# Interface mutations in an antibody Fv against a DNA-packaging protein

The target is a DNA-packaging protein: MDFLAKVKTALGITSDYMDDLLSVYIDEVKQYMLGAGVDPMVVESEKSTGCIIRGVADLWNYGKGDATLSPYFRERVVQLCREDA

The starting Fv, numbered sequentially along each chain, is: VH: QVQLQQSGPGLVKPSQTLSLTCTVAGGSVSTPGIEWSWIRQPAGKGLEWIGRITYGDNEQYNPSLKSRVTISVDTSKNQFSLRLSSVTAEDTAVYYCARPDEEEPPAGEGFGVWGKGTTVTVSS VL: AIRMTQSPSSLSASVGDRVTITCQASQDVYDELNWYQQKPGKAPKLLIYVTSNLYTGVPSRFSGSGFGTDFTFTISSLQPEDIATYYCQQDIYFIQTFGQGTKLEIK

Backbone model:
């Protein structure tokens, strides 16, 4: 599933200027979810869209090079581990 | 436990600037990732999100108010504030500050922590 | 901006009744839908976050369901202390919006 357009809409980003960075953030979030045990089919499904947007928002809004994924995001990932594709 | 303590005047004249402050107790206004928000409610009506600020002064405002609103942080006083310029009677409301809860276990998204509200009347 | 429409605007029910409130978003909010309870003169209280998760301390008689644009909030057995106005709220877009509220009264 292509999450870039959905992430940009949720964050209010209208230009293409940061697309490469946002794509890196989406990939980082997906890798975290996979490593935590979320089913790969769930990661790519609409069920994970809210969680992915939250993870990207954490990385996007955290400044200063120490970007980390929030407890809110991590709890969402745990909940998704219980989902079937 | 984080608490939000509101202050500011309850009466403002038309065309003046409304200024409200929310003091963070039991936590830090500089906590990364926290969205510090202002929300208002006219008497007998629904809730209207005004805007938010996050770490590094990343601001987002309701477009209906954007030309008149500023939200800012004062780290030395552990506060965030709302300024709404050129007020009219339509700005009469109870004003709340709010944020997500981050206590253990994490509660997830949503506004889990609210100030008690400040009733603001815009009147000559 | 995304509109959140609640139904009904008000209702009256008896203690022990099952109460259902719906919330419709004008565009997809995925699972990012929260529910709040507000009693007169008080700030709102978060009840349910991310569609169906009970916030800390919220009784199990409260529940939520839905996905996308259509959401349901249920009180399985109404109690006297549940008299309040209930609001849905999406928080996935940078502009956050609330439903107009549903006022719940006890007969």
């Amino acid at each position: 599933m292509d999450f870039l357009a959905k992430v940009k809409t949720a964050l209010g980003i209208t230009s293409d200027y940061m697309d490469d960075l946002l794509s890196v953030y989406i990939d980082e979030v997906k890798q975290y979810m996979l490593g935590a045990g979320v089913d790969p089919m769930v990661v790519e499904s609409e069920k994970s869209t809210g969680c992915i947007i939250r993870g990207v928002a954490d990385l996007w809004n955290y400044g200063k090079g120490d970007a980390t994924l929030s407890p809110y995001f991590r709890e969402r990932v745990v909940q998704l581990c219980r989902e079937d594709a | 436990q984080v608490q939000l303590q509101q202050s500011g005047p309850g009466l403002v004249k038309p065309s003046q600037t409304l200024s409200l402050t929310c003091t963070v107790a039991g936590g830090s206004v500089s906590t990364p990732g926290i969205e510090w928000s202002w929300i208002r409610q006219p008497a007998g009506k629904g809730l209207e999100w005004i805007g938010r600020i996050t770490y590094g002064d990343n601001e987002q405002y309701n477009p209906s108010l954007k030309s008149r609103v500023t939200i800012s942080v004062d780290t030395s006083k552990n506060q965030f504030s709302l300024r709404l310029s050129s007020v009219t009677a339509e700005d009469t409301a109870v004003y709340y500050c709010a944020r997500p809860d981050e206590e253990e276990p994490p509660a997830g998204e949503g506004f889990g922590v609210w100030g008690k509200g400040t009733t603001v009347t815009v009147s000559s | 901006a995304i509109r959140m429409t609640q139904s009904p605007s008000s209702l009256s029910a008896s203690v022990g009744d099952r109460v259902t409130i719906t919330c419709q978003a004008s565009q997809d909010v995925y699972d990012e839908l929260n529910w709040y309870q507000q009693k007169p003169g008080k700030a709102p209280k978060l009840l349910i976050y991310v569609t169906s998760n009970l916030y800390t301390g919220v009784p199990s008689r409260f529940s939520g369901s839905g996905f996308g644009t259509d959401f349901t909030f249920t009180i399985s057995s109404l109690q006297p202390e549940d008299i309040a106005t209930y609001y849905c709220q999406q928080d996935i877009y940078f502009i956050q919006t609330f439903g107009q509220g549903t006022k719940l009264e006890i007969k």

All structures and effects on binding described here come from computation rather than experiment.

## Light-chain Y93F

The first design removes the hydroxyl from light-chain Tyr93, a CDR-L3 residue resting against target Thr9 and Ala10. Predicted affinity is far lower than for the starting Fv, which remains the template, the best design so far and the parent of the next. No reliable binding pose emerges. The hydroxyl appears to matter, although the original packing contacts do not explain why.

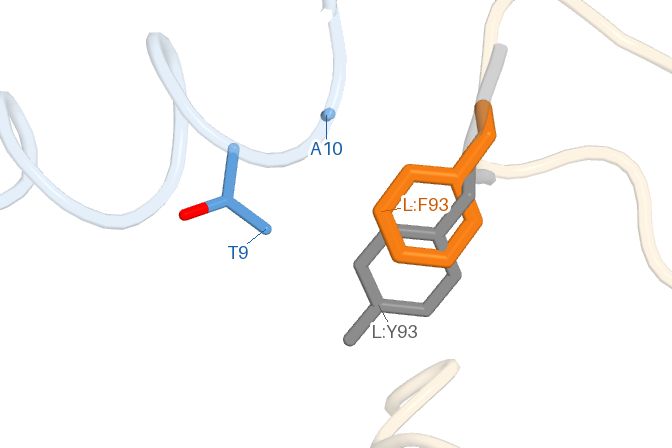
Light-chain Y93F beside target Thr9 and Ala10, with the old side chain gray, the new one orange and target residues blue. The close-ups each come from a single predicted structure, whose polar contacts are dashed; the text counts only contacts that most of the models share.

## Light-chain Y30Q and V50E

Light-chain Tyr30 in CDR-L1 lies against target Lys6, Thr49 and Ile53, while light-chain Val50 in CDR-L2 contacts target Arg76. With glutamine and glutamate in their places, the design greatly underperforms the template in silico and cannot be placed on the target with confidence. Lost nonpolar packing may outweigh any attraction between glutamate and arginine, but neither mutation is tested alone.

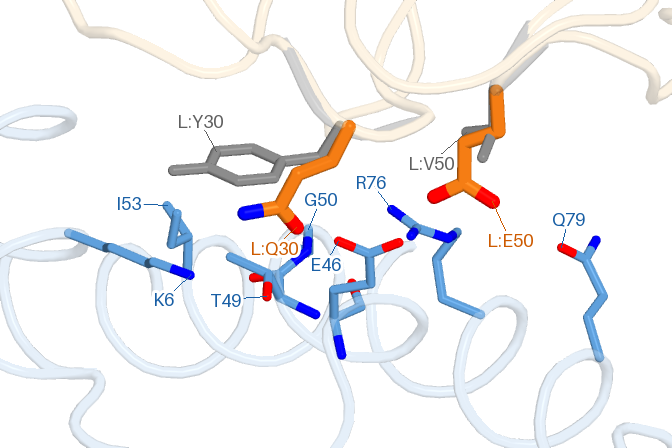
Light-chain Y30Q and V50E, overlaid on the template's pose, with target Lys6, Thr49, Ile53 and Arg76.

## Light-chain D31Y and I92F

Aromatic rings replace light-chain Asp31, which forms a salt bridge with target Arg76, and light-chain Ile92, which contacts target Ile53. The pair is computed to be highly unfavorable, and its binding geometry is uncertain. Losing the charge pair, crowding the target's helical surface, or both could be responsible.

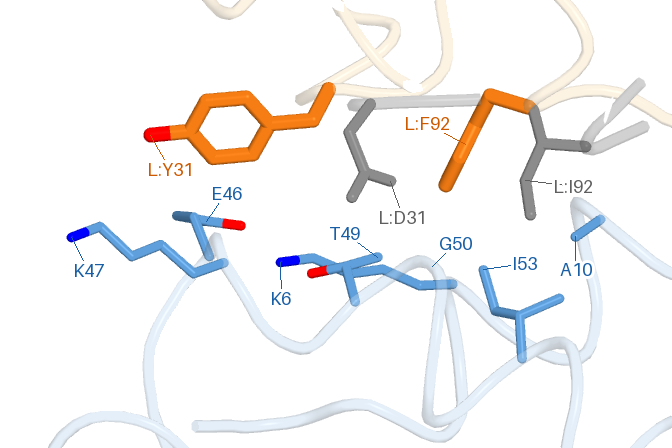
Light-chain D31Y and I92F near target Ala10, Glu46, Lys47, Gly50 and Ile53.

## Light-chain N53L and I92V

Leucine replaces light-chain Asn53, the CDR-L2 hydrogen-bond partner of target Gln79, and valine shortens light-chain Ile92 beside target Ile53. Predicted affinity is essentially unchanged, so the template is retained. Both new side chains pack against the same partners as before, while heavy-chain Glu109 loses its packing against target Arg54. The hydrogen bond seems dispensable, unless the two mutations offset each other.

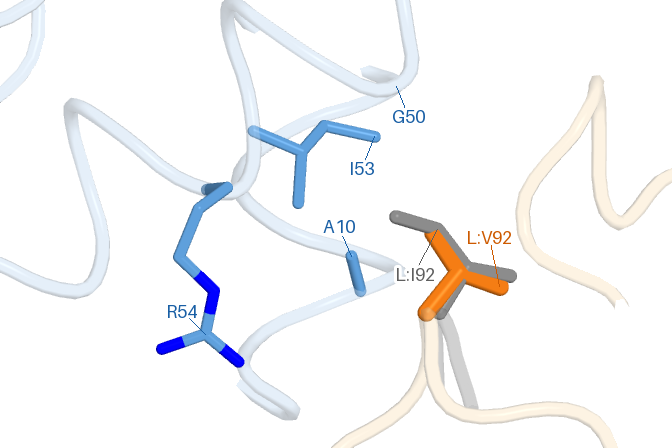
Light-chain I92V with target Ala10, Gly50, Ile53 and Arg54.

## Heavy-chain G108V

Heavy-chain Gly108 in CDR-H3, which only grazes target Tyr72, becomes valine. This design outperforms the template in silico and replaces it. The valine itself still makes little contact, but heavy-chain Ala107 now meets target Pro71 and Tyr72, and heavy-chain Glu109 lies against target Arg76. A branched residue allows fewer backbone conformations than glycine, so it may hold the loop in a shape that presents its neighbors better.

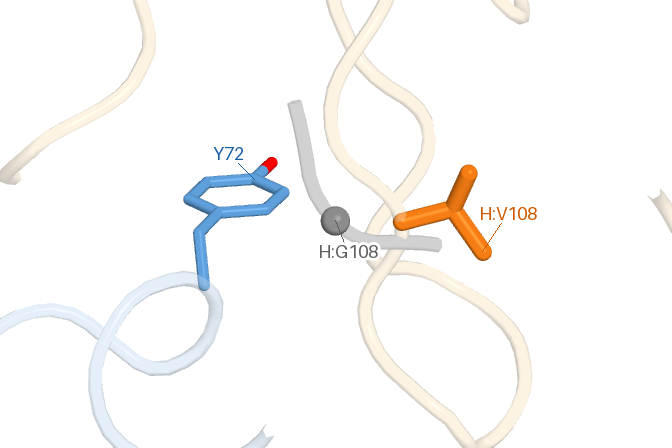
Heavy-chain G108V next to target Tyr72.

## Light-chain D91R

Arginine reverses the charge of light-chain Asp91, a CDR-L3 residue salt-bridged to target Arg54. Predicted affinity is lower. The new side chain puts a positive charge near that arginine, and packing is lost between heavy-chain Thr54 and target Tyr62 and between heavy-chain Glu109 and target Arg76. Heavy-chain Glu35 gains a salt bridge to target Arg54, and the heavy-chain Gly33 backbone bonds to target Tyr62, but these gains apparently cannot offset the repulsion.

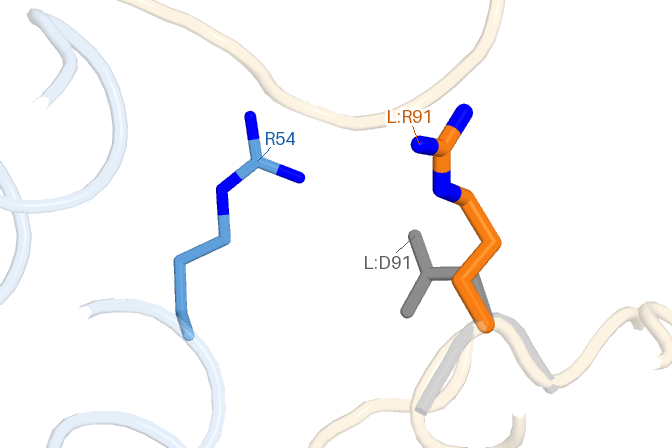
Light-chain D91R alongside target Arg54.

## Heavy-chain P100H

In CDR-H3, heavy-chain Pro100 sits against target Tyr72. Its mutation to histidine is computed to be strongly unfavorable. Histidine gives up the tyrosine contact and merely brushes target Arg54, while heavy-chain Glu109 no longer packs against target Arg76. Proline probably supplies both a compact surface for the aromatic ring and a restraint on the loop.

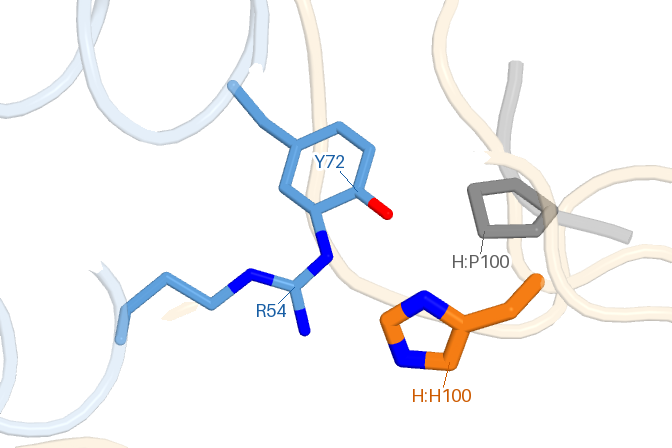
Heavy-chain P100H with target Arg54 and Tyr72.

## Heavy-chain G33Y

Tyrosine replaces heavy-chain Gly33, a CDR-H1 residue in marginal contact with target Tyr62 and Tyr72. Predicted affinity is higher, and G33Y joins G108V in the template. The new residue lies across target Tyr62, Thr68, Ser70 and Pro71 and hydrogen-bonds to the threonine's backbone and side chain. Heavy-chain Tyr55 also reaches target Tyr62, although heavy-chain Glu102 loosens from target Tyr72. Covering previously unused surface is the likely benefit.

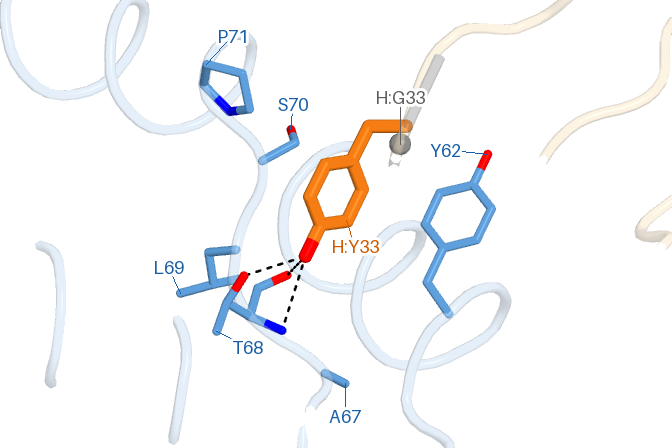
Heavy-chain G33Y among target Tyr62, Thr68, Ser70 and Pro71.

## Heavy-chain E109D and light-chain F94I

Heavy-chain Glu109, which packs and forms salt bridges with target Arg54 and Arg76, becomes aspartate. Isoleucine replaces light-chain Phe94, which contacts target Leu11 and Gly12 and shares a backbone hydrogen bond with target Ala10. The design roughly matches the template in silico and is not adopted. The shorter acid keeps only the bridge to target Arg54, while isoleucine retains the backbone bond and the target Leu11 contact. The surviving interactions may be the more important ones.

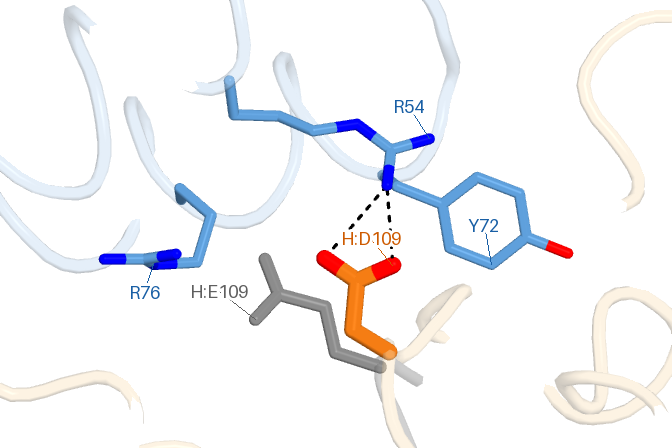
Heavy-chain E109D with target Arg54, Tyr72 and Arg76.

## Heavy-chain E102F

Heavy-chain Glu102 in CDR-H3, now scarcely in contact with target Tyr72, becomes phenylalanine. The mutation is computed to be about neutral, leaving the template unchanged. The ring settles against target Pro71 and Tyr72, and the heavy-chain Asp101 backbone gains a hydrogen bond to that tyrosine. Why these additions bring no net benefit is not evident from the contacts.

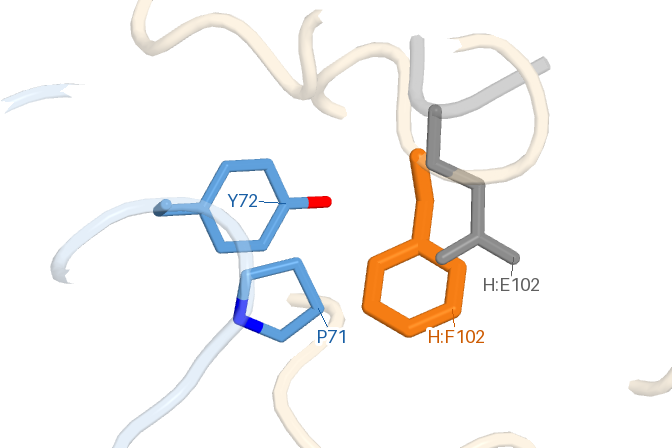
Heavy-chain E102F beside target Pro71 and Tyr72.

## Heavy-chain T54I and light-chain F94T

Isoleucine replaces heavy-chain Thr54, which contacts target Tyr62 from CDR-H2. Threonine replaces light-chain Phe94, with its backbone bond to target Ala10 and its packing against target Leu11 and Gly12. The pair outperforms the template in silico, and both mutations are carried forward. Isoleucine spans target Asn61 and Tyr62, while threonine keeps the backbone bond and trades the ring's packing for another hydrogen bond to the target Ala10 backbone. Either the broader packing or the added bond could account for the gain.

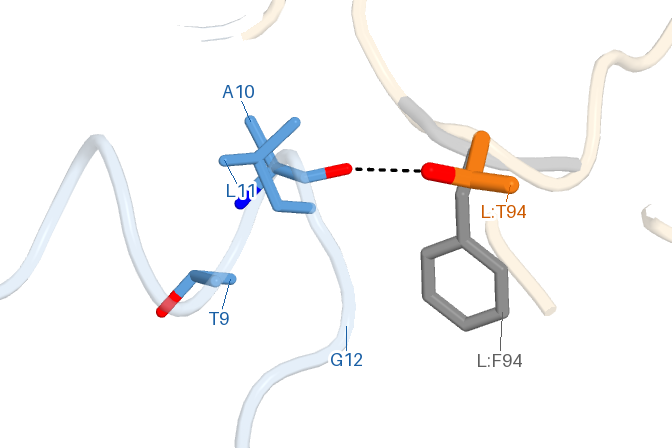
Light-chain F94T with target Thr9, Ala10, Leu11 and Gly12.

## Heavy-chain Y33V and light-chain I92M

In the new template, heavy-chain Tyr33 covers target Tyr62, Ser70 and Pro71 and bonds to the first through its backbone. It becomes valine, while light-chain Ile92, against target Ile53, becomes methionine. Predicted affinity is much lower. Valine loses target Pro71 but keeps the other contacts, and methionine still meets target Ile53. The salt bridge between light-chain Asp91 and target Arg54 also disappears. Both losses plausibly contribute, and neither mutation can be singled out.

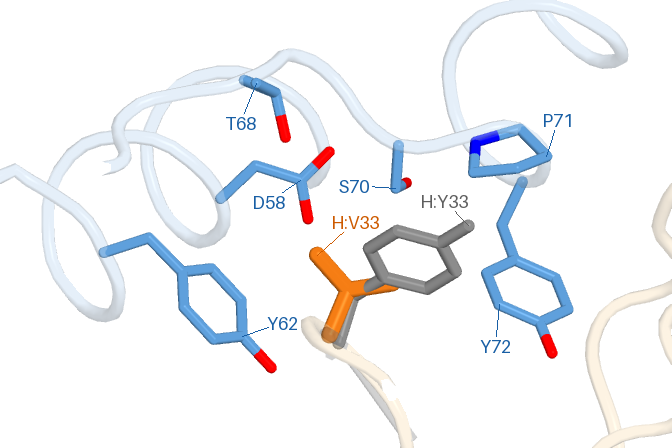
Heavy-chain Y33V near target Tyr62, Ser70, Pro71 and Tyr72.

## Heavy-chain Y33R and V108A

Arginine now takes the place of heavy-chain Tyr33 over target Tyr62, Ser70 and Pro71, and alanine replaces heavy-chain Val108 at the fringe of target Tyr72. The design underperforms in silico by a wide margin. Arginine engages target Tyr62 and Thr68 but leaves the serine and proline, and heavy-chain Ile34 loses target Tyr72. New contacts from heavy-chain Glu109 to target Tyr72 and light-chain Asn53 to target Gln79 do not compensate. Reduced aromatic coverage or a looser CDR-H3 may be the cause.

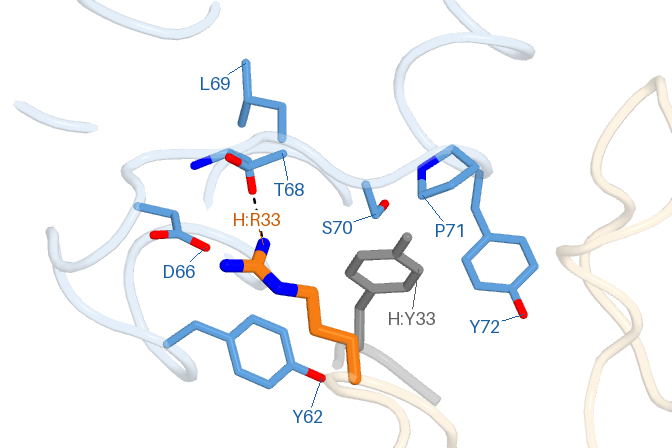
Heavy-chain Y33R with target Tyr62, Thr68, Ser70 and Pro71.

## Heavy-chain I54L

Heavy-chain Ile54, lying against target Asn61 and Tyr62, is exchanged for its isomer leucine. Predicted affinity stays about level, and the template keeps isoleucine. Leucine contacts only target Asn61, and heavy-chain Tyr33 also stops packing against target Tyr62. This part of the interface seems to tolerate some variation in aliphatic shape.

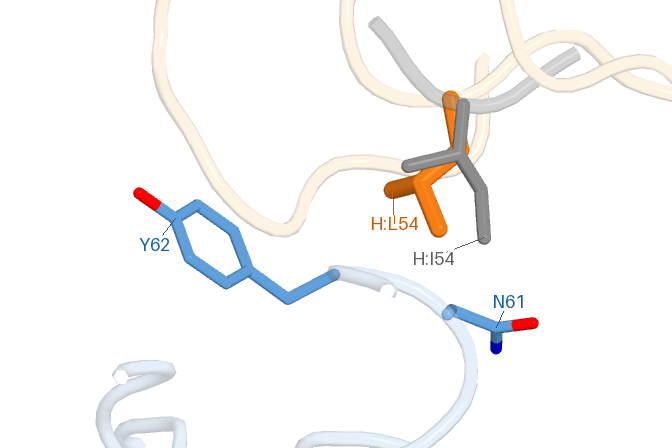
Heavy-chain I54L next to target Asn61 and Tyr62.

## Heavy-chain P100M

Methionine replaces heavy-chain Pro100 against target Tyr72. The mutation is computed to be unfavorable. The tyrosine contact survives, but heavy-chain Glu109 shifts its packing from target Arg76 to target Tyr72. Histidine at this position costs the same arginine contact, which suggests that proline shapes CDR-H3 in a way that hydrophobicity alone cannot reproduce.

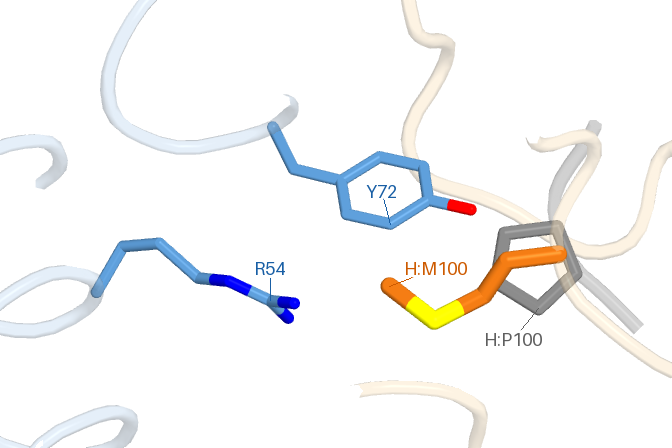
Heavy-chain P100M alongside target Arg54 and Tyr72.

## Heavy-chain E102I and light-chain Y93S

Heavy-chain Glu102, which skims target Pro71 and Tyr72, becomes isoleucine, and light-chain Tyr93, resting on target Thr9 and Ala10, becomes serine. Predicted affinity is far lower. Isoleucine packs against the proline and tyrosine, but serine hardly reaches the alanine. Light-chain Thr94 exchanges its added hydrogen bond for contact with target Leu11, heavy-chain Ile34 loses target Tyr72, and heavy-chain Glu109 again shifts its packing from target Arg76 to target Tyr72. Given the single mutations Y93F and E102F, serine is the likelier cause, though it is not isolated here.

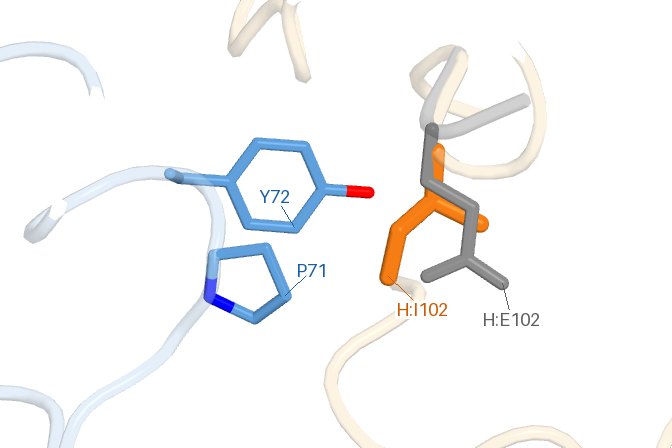
Heavy-chain E102I with target Pro71 and Tyr72.

## The resulting design and the target's preferences

The best design combines heavy-chain G33Y, T54I and G108V with light-chain F94T. Its predicted affinity is far higher than that of the starting Fv, and its interface is modelled with confidence.

Its sequence is: VH: QVQLQQSGPGLVKPSQTLSLTCTVAGGSVSTPYIEWSWIRQPAGKGLEWIGRIIYGDNEQYNPSLKSRVTISVDTSKNQFSLRLSSVTAEDTAVYYCARPDEEEPPAVEGFGVWGKGTTVTVSS VL: AIRMTQSPSSLSASVGDRVTITCQASQDVYDELNWYQQKPGKAPKLLIYVTSNLYTGVPSRFSGSGFGTDFTFTISSLQPEDIATYYCQQDIYTIQTFGQGTKLEIK

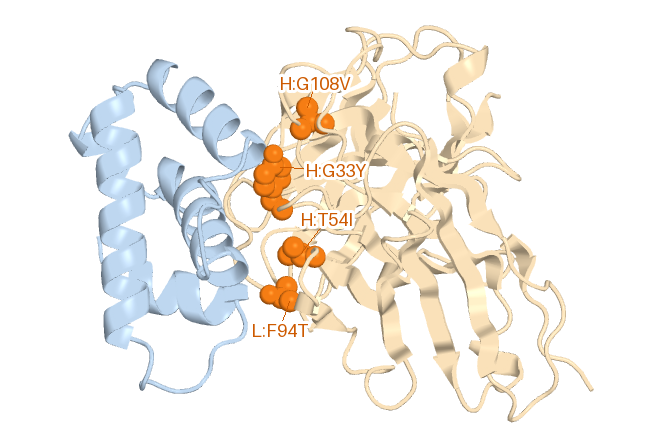
The whole final complex, with the target pale blue, the binder pale orange and side chains that differ from the start as orange spheres.

The predictions favor acidic side chains around target Arg54 and Arg76, supplied by light-chain Asp31, Glu32 and Asp91 and heavy-chain Glu109. They also favor tyrosine at heavy-chain position 33, over target Tyr62, Ser70 and Pro71, and at light-chain position 93, against target Thr9 and Ala10. Light-chain Tyr30 and Val50 appear worth keeping, although they are tested only together.

Near target Tyr72, the preferred residues are ones that restrict the backbone, heavy-chain Pro100 and Val108. An aliphatic residue at heavy-chain position 54 paired with threonine at light-chain position 94 suits target Asn61, Tyr62 and the Ala10 backbone. The predictions argue against a positive charge facing target Arg54, against replacing heavy-chain Pro100 or light-chain Tyr93 and, less certainly, against phenylalanine or methionine at light-chain position 92. Extra hydrophobic contact at heavy-chain position 102 brings no computed advantage.